# Mutating a helical minibinder against Deinococcus gobiensis TsaE

Target, the tRNA threonylcarbamoyladenosine biosynthesis protein TsaE: MRSRSRRCWPRPTPPACTAWTWATPRTSGRRGAGRAATGVWPAPPTGTRSTARWERGWTADGPRRPALRRHTAGMVSDFPLRPGETRRLAGEAEQRALGAALAGALPAGAALFLEGELGAGKTTLTQGLVGALGFAEPVTSPTYALMNLYPAPSGQVLHVDAYRVRDVAELYEMDLAELIEASRLSVIEWGEALYADYPQAPVLLLEHLEGDPEARQVTRRR

Starting binder, 64 residues: SQEEAIRNLEKVLRINARRLSAAGEAYAASGFTDPEARRDFLGKLEAFEQQYRDYLRVVAEASQ

Computed backbone of the complex, before any changes:
Amino acid sequence: MRSRSRRCWPRPTPPACTAWTWATPRTSGRRGAGRAATGVWPAPPTGTRSTARWERGWTADGPRRPALRRHTAGMVSDFPLRPGETRRLAGEAEQRALGAALAGALPAGAALFLEGELGAGKTTLTQGLVGALGFAEPVTSPTYALMNLYPAPSGQVLHVDAYRVRDVAELYEMDLAELIEASRLSVIEWGEALYADYPQAPVLLLEHLEGDPEARQVTRRR
Amino acid sequence: SQEEAIRNLEKVLRINARRLSAAGEAYAASGFTDPEARRDFLGKLEAFEQQYRDYLRVVAEASQ
């Protein structure tokens, strides 16, 4: 009750005890997006049909298992790295080029797992991947957003960062499996909790190289 | 299709709106004193605002 009421939310400037303004959709002046924007703001899960699907995806033995896709991703002849291989990437151009090669090697609906600390090249690699599919706009890390969707001409790309997710069930409550199925490719950062559910998906570790601030090392972990 | 892309963006926005609301409630439950809860809430708020602007741009382009 108190959490739903007129609690004060600190704002960047000025901080004040005011009603939660982001929860009130801007209905006036909204162009053709008004219906869609209203559907987003702020609808806690309830017993609706959409909520029922979301709740079913949350069960311990439920549909946390996405359909296993038969794909050639990770096959030696098509994938740019062999399992266990480590390769040096001299700079951002090589990181983007690897991303582009991955877009060509992975079949529709495939997931790609990326690991690496901040600045290790995950976003640059993702930029190259979406660029190869015809998406020309900048890519940013979805650390706080959880997910971004890039509507590339060759098919949408789902970009997920699970670093700040405390419970993997939260991802499945969000229809992650359905979004992955609908996407040309899905790039999932920090998705170790999902590895068992996507056993065919390759895992790449990106690391800084000591003594060379522009270079990165990529290791295919599976 | 362009309509399918818009529907998927709307789904992502709904997901992130729920996450933002939960982060706000957690921050409020701390009495607005938890620095990690504040950082999480404010980060999610900024990210959501950007996604919503991007969504509105895509919808506007589709109506041209």

The site centered on a target loop around Tyr144 and Ala145 and the strand that followed it, Met147 to Leu149. The binder's first helix laid Leu9, Val12 and Ile15 on target Leu149, Met147 and Met174, while its Lys11 and Arg19 paired with target Glu178 and Glu170. Its second helix ran along the loop and reached target Trp22 and Trp41.

All structures and outcomes here were computed, so they are plausible predictions that no measurement has checked. Each design was compared with the template, the best binder up to that point.

## 1. G43Q

Predicted affinity fell with G43Q. Gly43, in the binder's second helix, had only grazed target Tyr144. The mutant could not be placed with confidence, so crowding by the larger glutamine was only a guess. The template kept glycine.

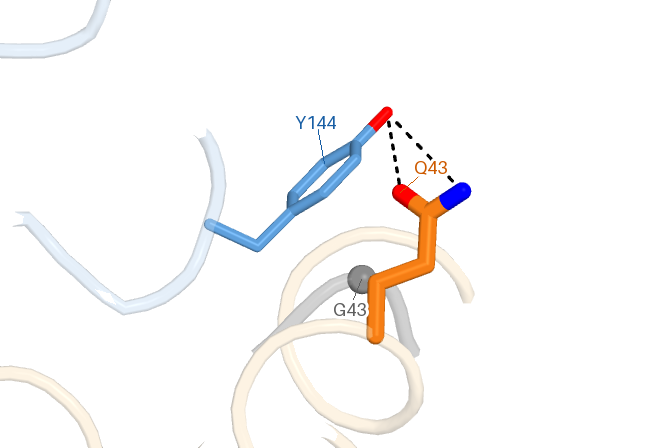
G43Q beside target Tyr144, with the old side chain gray, the new one orange and target residues blue. Only one of the repeated predictions is pictured each time, with dashes for its possible hydrogen bonds; some don't hold up in repeat predictions, and the text doesn't count them.

## 2. R39E

R39E scored level with the template and was set aside. Arginine and glutamate at this second-helix position both just brushed target Tyr144, which probably explained why reversing the charge mattered so little. The pose shifted, bringing binder Phe48 against target Trp9.

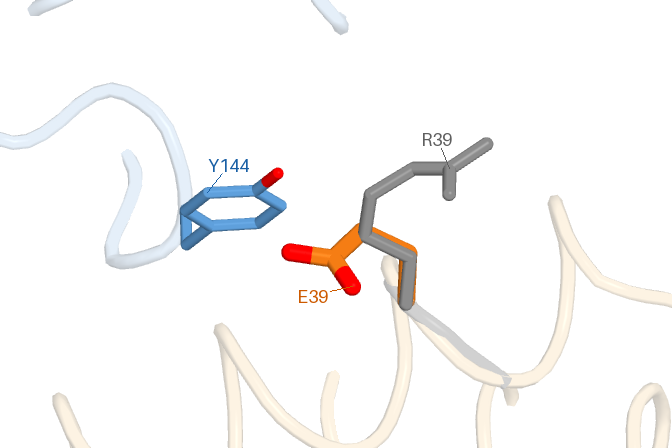
R39E near target Tyr144, with the old binder superimposed on the new pose.

## 3. A47E

A47E was computed to be favorable and became the template. Ala47, in the second helix, had rested on target Tyr144 and Ala145. Glutamate packed against Pro142 and Tyr144 and hydrogen-bonded to the backbone of Thr143, Tyr144 and Ala145. A carboxylate can accept bonds from consecutive backbone NH groups, a likely source of the gain. The binder moved, costing Asn16 its bond to the Ala145 backbone and Gln51 its bond to target Asn148.

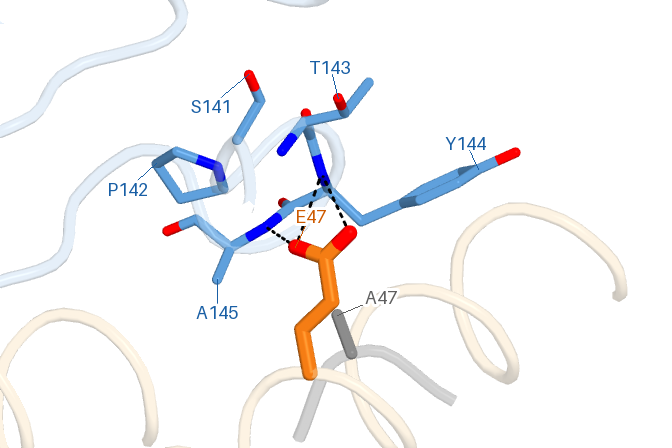
A47E and the target loop from Ser141 to Ala145.

## 4. E47K

E47K scored far below the template, so glutamate stayed. Lysine left the loop to pack on target Leu146 and hydrogen-bond to Asn148. Its positive ammonium group can donate hydrogen bonds but cannot accept them, and the new contacts apparently fell well short of replacing those to the loop backbone.

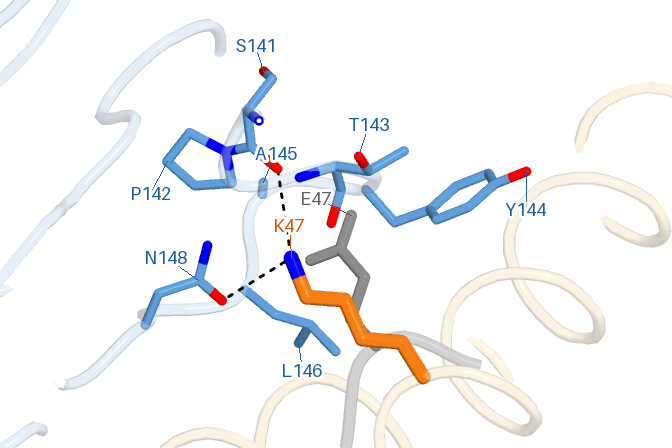
E47K with target residues Ser141 to Leu146 and Asn148.

## 5. F48L

With F48L, predicted affinity fell, and phenylalanine was retained. Phe48, in the second helix, had packed against target Trp9 and Trp41, whereas leucine made no lasting contact. The broad aromatic ring probably spanned a gap that leucine could not. In the shifted pose binder Glu47 also lost target Pro142, although Asn16 and Gln51 regained their earlier hydrogen bonds.

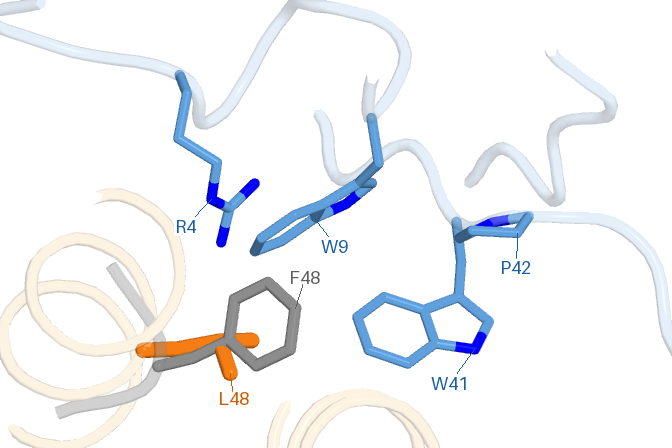
F48L among target Arg4, Trp9, Trp41 and Pro42.

## 6. Y52F

Y52F left predicted affinity essentially unchanged and was not kept. Tyr52, a helical turn beyond Phe48, had lain against target Trp9 and Pro10. Without the hydroxyl, the ring had no steady partner, and binder Phe41 also slipped off target Trp22. These contacts seemed to contribute little.

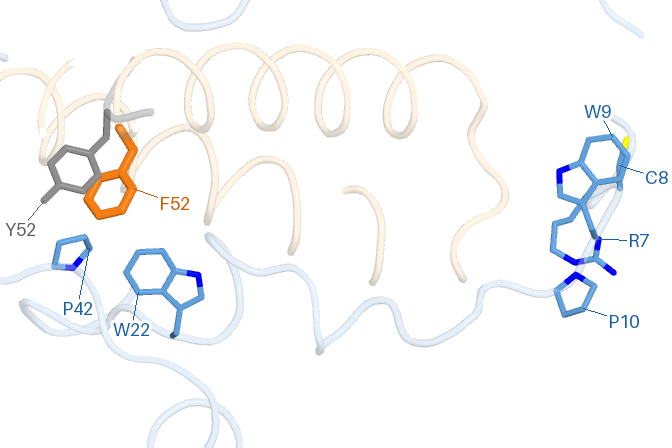
Y52F with nearby target residues, including Trp9, Pro10 and Trp22.

## 7. E61A

E61A scored above the template and was carried forward alongside A47E. Neither side chain, near the end of the second helix, held a contact with the target. As the pose adjusted, binder Asn8 reached target Leu179, and Asn16 traded its backbone bond from Met147 to Ala145. Alanine favors helices and removed a negative charge, but the contacts offered no clear explanation.

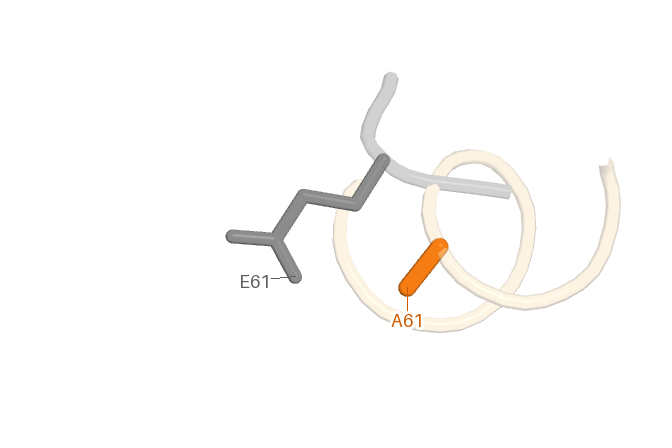
E61A, with no target residue close enough to be drawn.

## 8. E47V

Predicted affinity fell sharply with E47V, and the template stood. Valine touched only target Ala145, the bonds to the loop backbone disappeared, and the binder took a different pose. Short and nonpolar, valine could not accept hydrogen bonds, and its branching suits a helix less well than alanine or glutamate. Together with the lysine result, this suggested that the loop wanted an acceptor with enough reach.

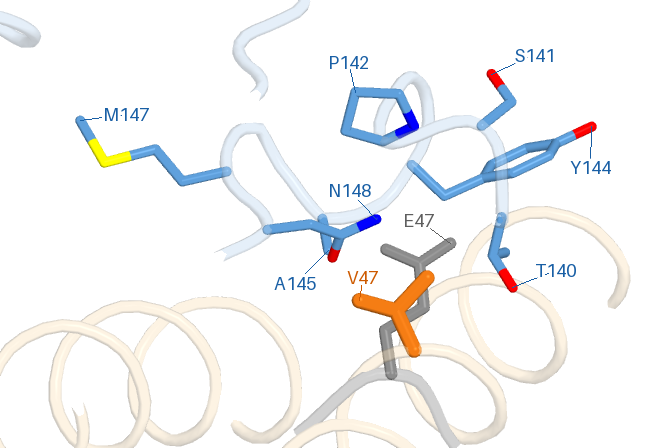
E47V with target residues including Pro142, Tyr144, Ala145 and Met147.

## 9. S21P

S21P was computed to be neutral and was dropped. Serine and proline both packed on target Trp41 from the first helix, while binder Asn16 lost its bond to the Ala145 backbone. Proline usually disrupts a helix, so the lack of a computed penalty deserved caution.

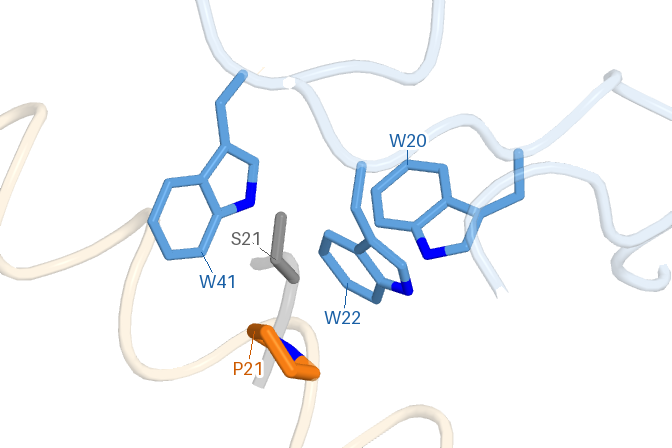
S21P beside target Trp20, Trp22 and Trp41.

## 10. N16Q

Predicted affinity rose with N16Q, which joined A47E and E61A in the template. Asn16, midway along the first helix, had packed on target Ala145 and bonded to its backbone. Glutamine, one methylene longer, kept the packing but bonded to the Met147 backbone instead.

Binder Gln51 moved its own backbone bond from target Met147 to Leu149, while binder Leu9 gained target Pro151 and Val12 gained Leu179. Asparagine had also reached Met147 in earlier designs, so the benefit may have come from this overall reseating more than from that bond alone.

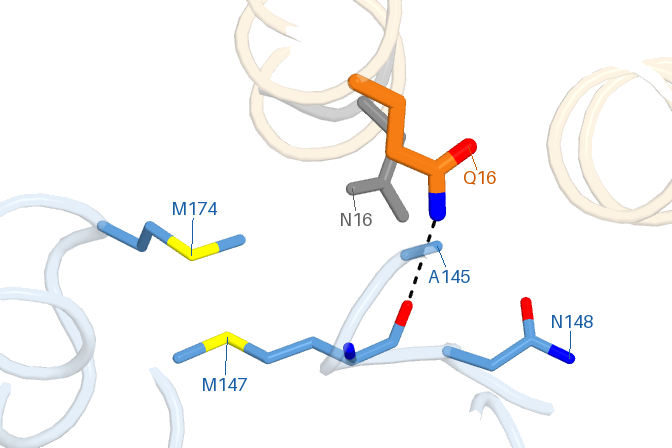
N16Q with target Ala145, Met147, Asn148 and Met174.

## 11. I15L

I15L scored about the same as the template, which kept isoleucine. Both isomers packed on target Met174 from the first helix, and a flexible methionine can plausibly accommodate either shape. Binder Leu13, Ala17 and Phe48 replaced Phe41 against target Trp9, and Arg19 lost its salt bridge to target Glu170, with no net effect.

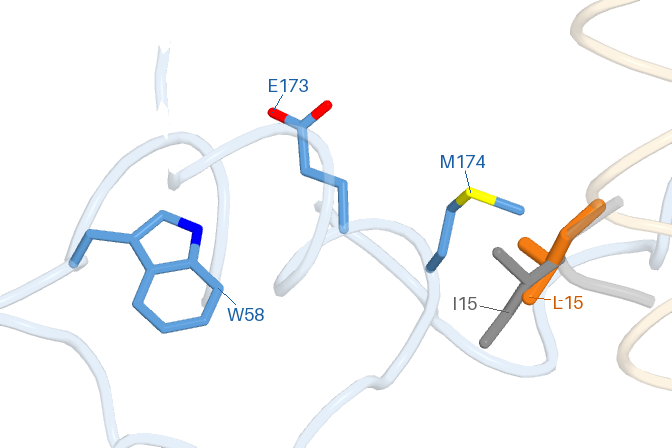
I15L near target Trp58, Glu173 and Met174.

## 12. F32V

Predicted affinity held steady with F32V, and the mutation was left out. Phe32, in the loop between the binder's helices, had only skimmed target Trp22 and Gly34, and valine had no stable contact. There was apparently little to lose.

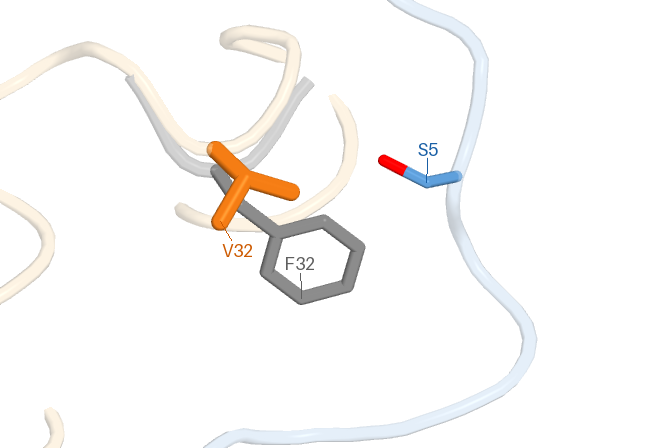
F32V near target Ser5, with the old binder superimposed on the new pose.

## 13. A5E

A5E was computed to make no real difference and was not adopted. Ala5, early in the first helix, had been on the fringe of target Gln156. Glutamate packed on Pro151, but binder Leu9 lost that same contact, so the two may have cancelled. The binder's contacts with target Trp9 rearranged again.

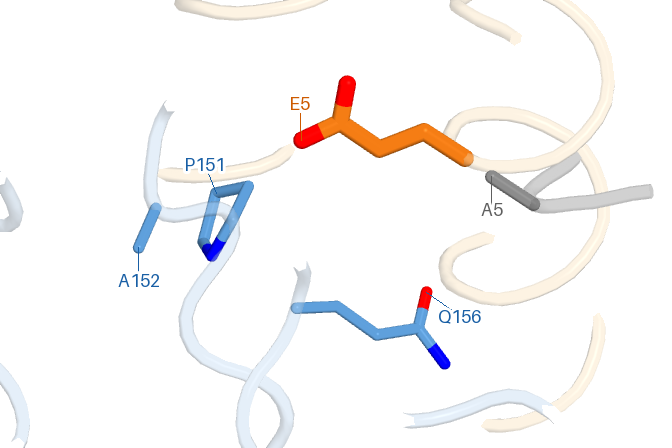
A5E with target Pro151, Ala152 and Gln156.

## 14. S21I

S21I neither raised nor lowered predicted affinity appreciably, and serine stayed. In this template Ser21 had no consistent contact, whereas isoleucine packed against target Trp20, Trp22 and Trp41. Binder Phe41 meanwhile left target Trp9. As with proline, a more hydrophobic side chain here brought no evident benefit.

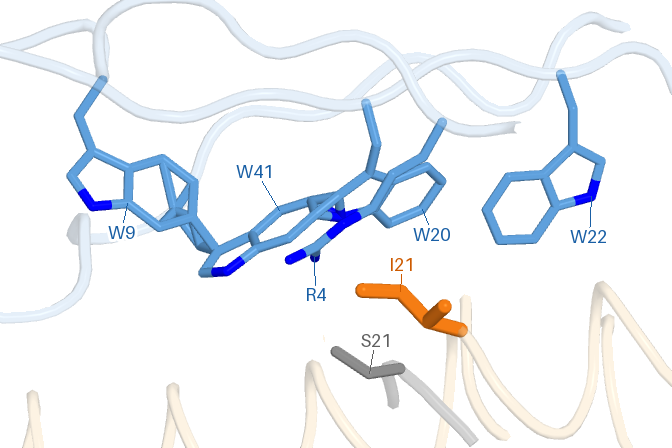
S21I with target Arg4, Trp9, Trp20, Trp22 and Trp41.

## 15. E49K

E49K scored on a par with the template and was not retained. Glu49, in the second helix, had no regular partner, and lysine lay against target Trp41. Lysine can pack well on an aromatic ring, but any gain may have been offset as binder Phe41 lost target Trp9.

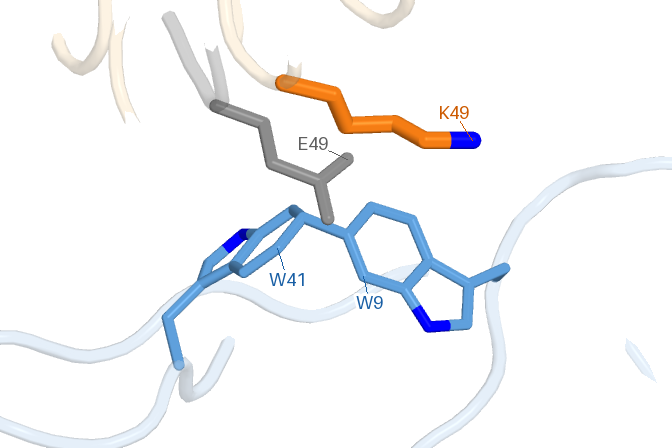
E49K beside target Trp9 and Trp41.

## 16. A5G

With A5G, predicted affinity stayed about where it was, as did the template's sequence. Glycine, like alanine, made only glancing contact with target Gln156. The tolerance of both glycine and glutamate marked this position as peripheral.

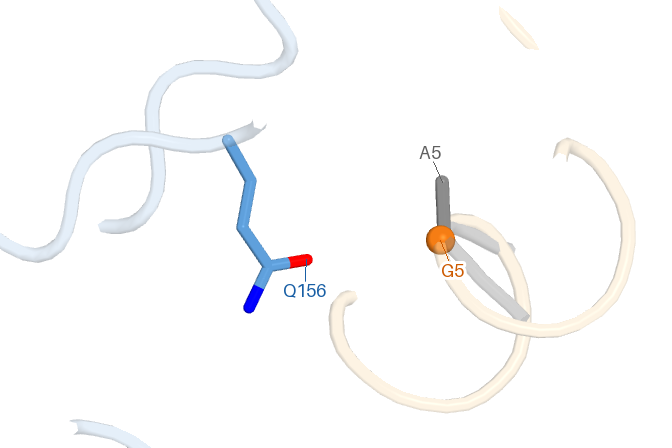
A5G near target Gln156, with the old binder superimposed on the new pose.

## The best design and what the target wanted

The best design, N16Q/A47E/E61A, scored far above the start and had a confidently predicted interface.

Final binder: SQEEAIRNLEKVLRIQARRLSAAGEAYAASGFTDPEARRDFLGKLEEFEQQYRDYLRVVAAASQ

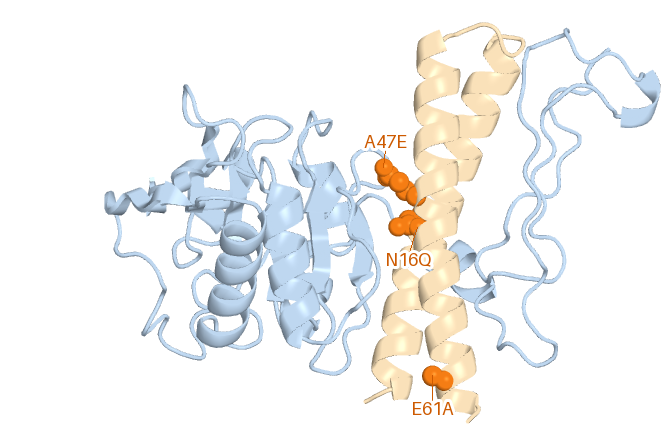
The final complex, with the target pale blue, the binder pale orange and the side chains that differ from the start as orange spheres.

The predictions favored hydrogen bonds to the target's exposed backbone. The clearest preference was for glutamate at binder position 47, bonding to the Thr143–Ala145 loop. Glutamine was favored over asparagine at 16, bonding to target Met147, and phenylalanine over leucine at 48, against target Trp41. Alanine at 61 helped for reasons that remained unclear.

Hydrophobic binder residues at 9, 12 and 15 covered target Leu149, Pro151, Leu179 and Met174, with isoleucine or leucine serving at 15. Binder Lys11, Arg19, Asp40 and Arg57 formed salt bridges to target Asp175 and Glu178, Glu170, Arg164 and Glu137, respectively, though these binder positions were never mutated.

The predictions argued most strongly against lysine or valine at 47, then against leucine at 48 and, less certainly, glutamine at 43. Extra packing on the target's tryptophans from binder positions 21 and 49 earned nothing, and the mutations tried at 5, 32, 39 and 52 made little difference.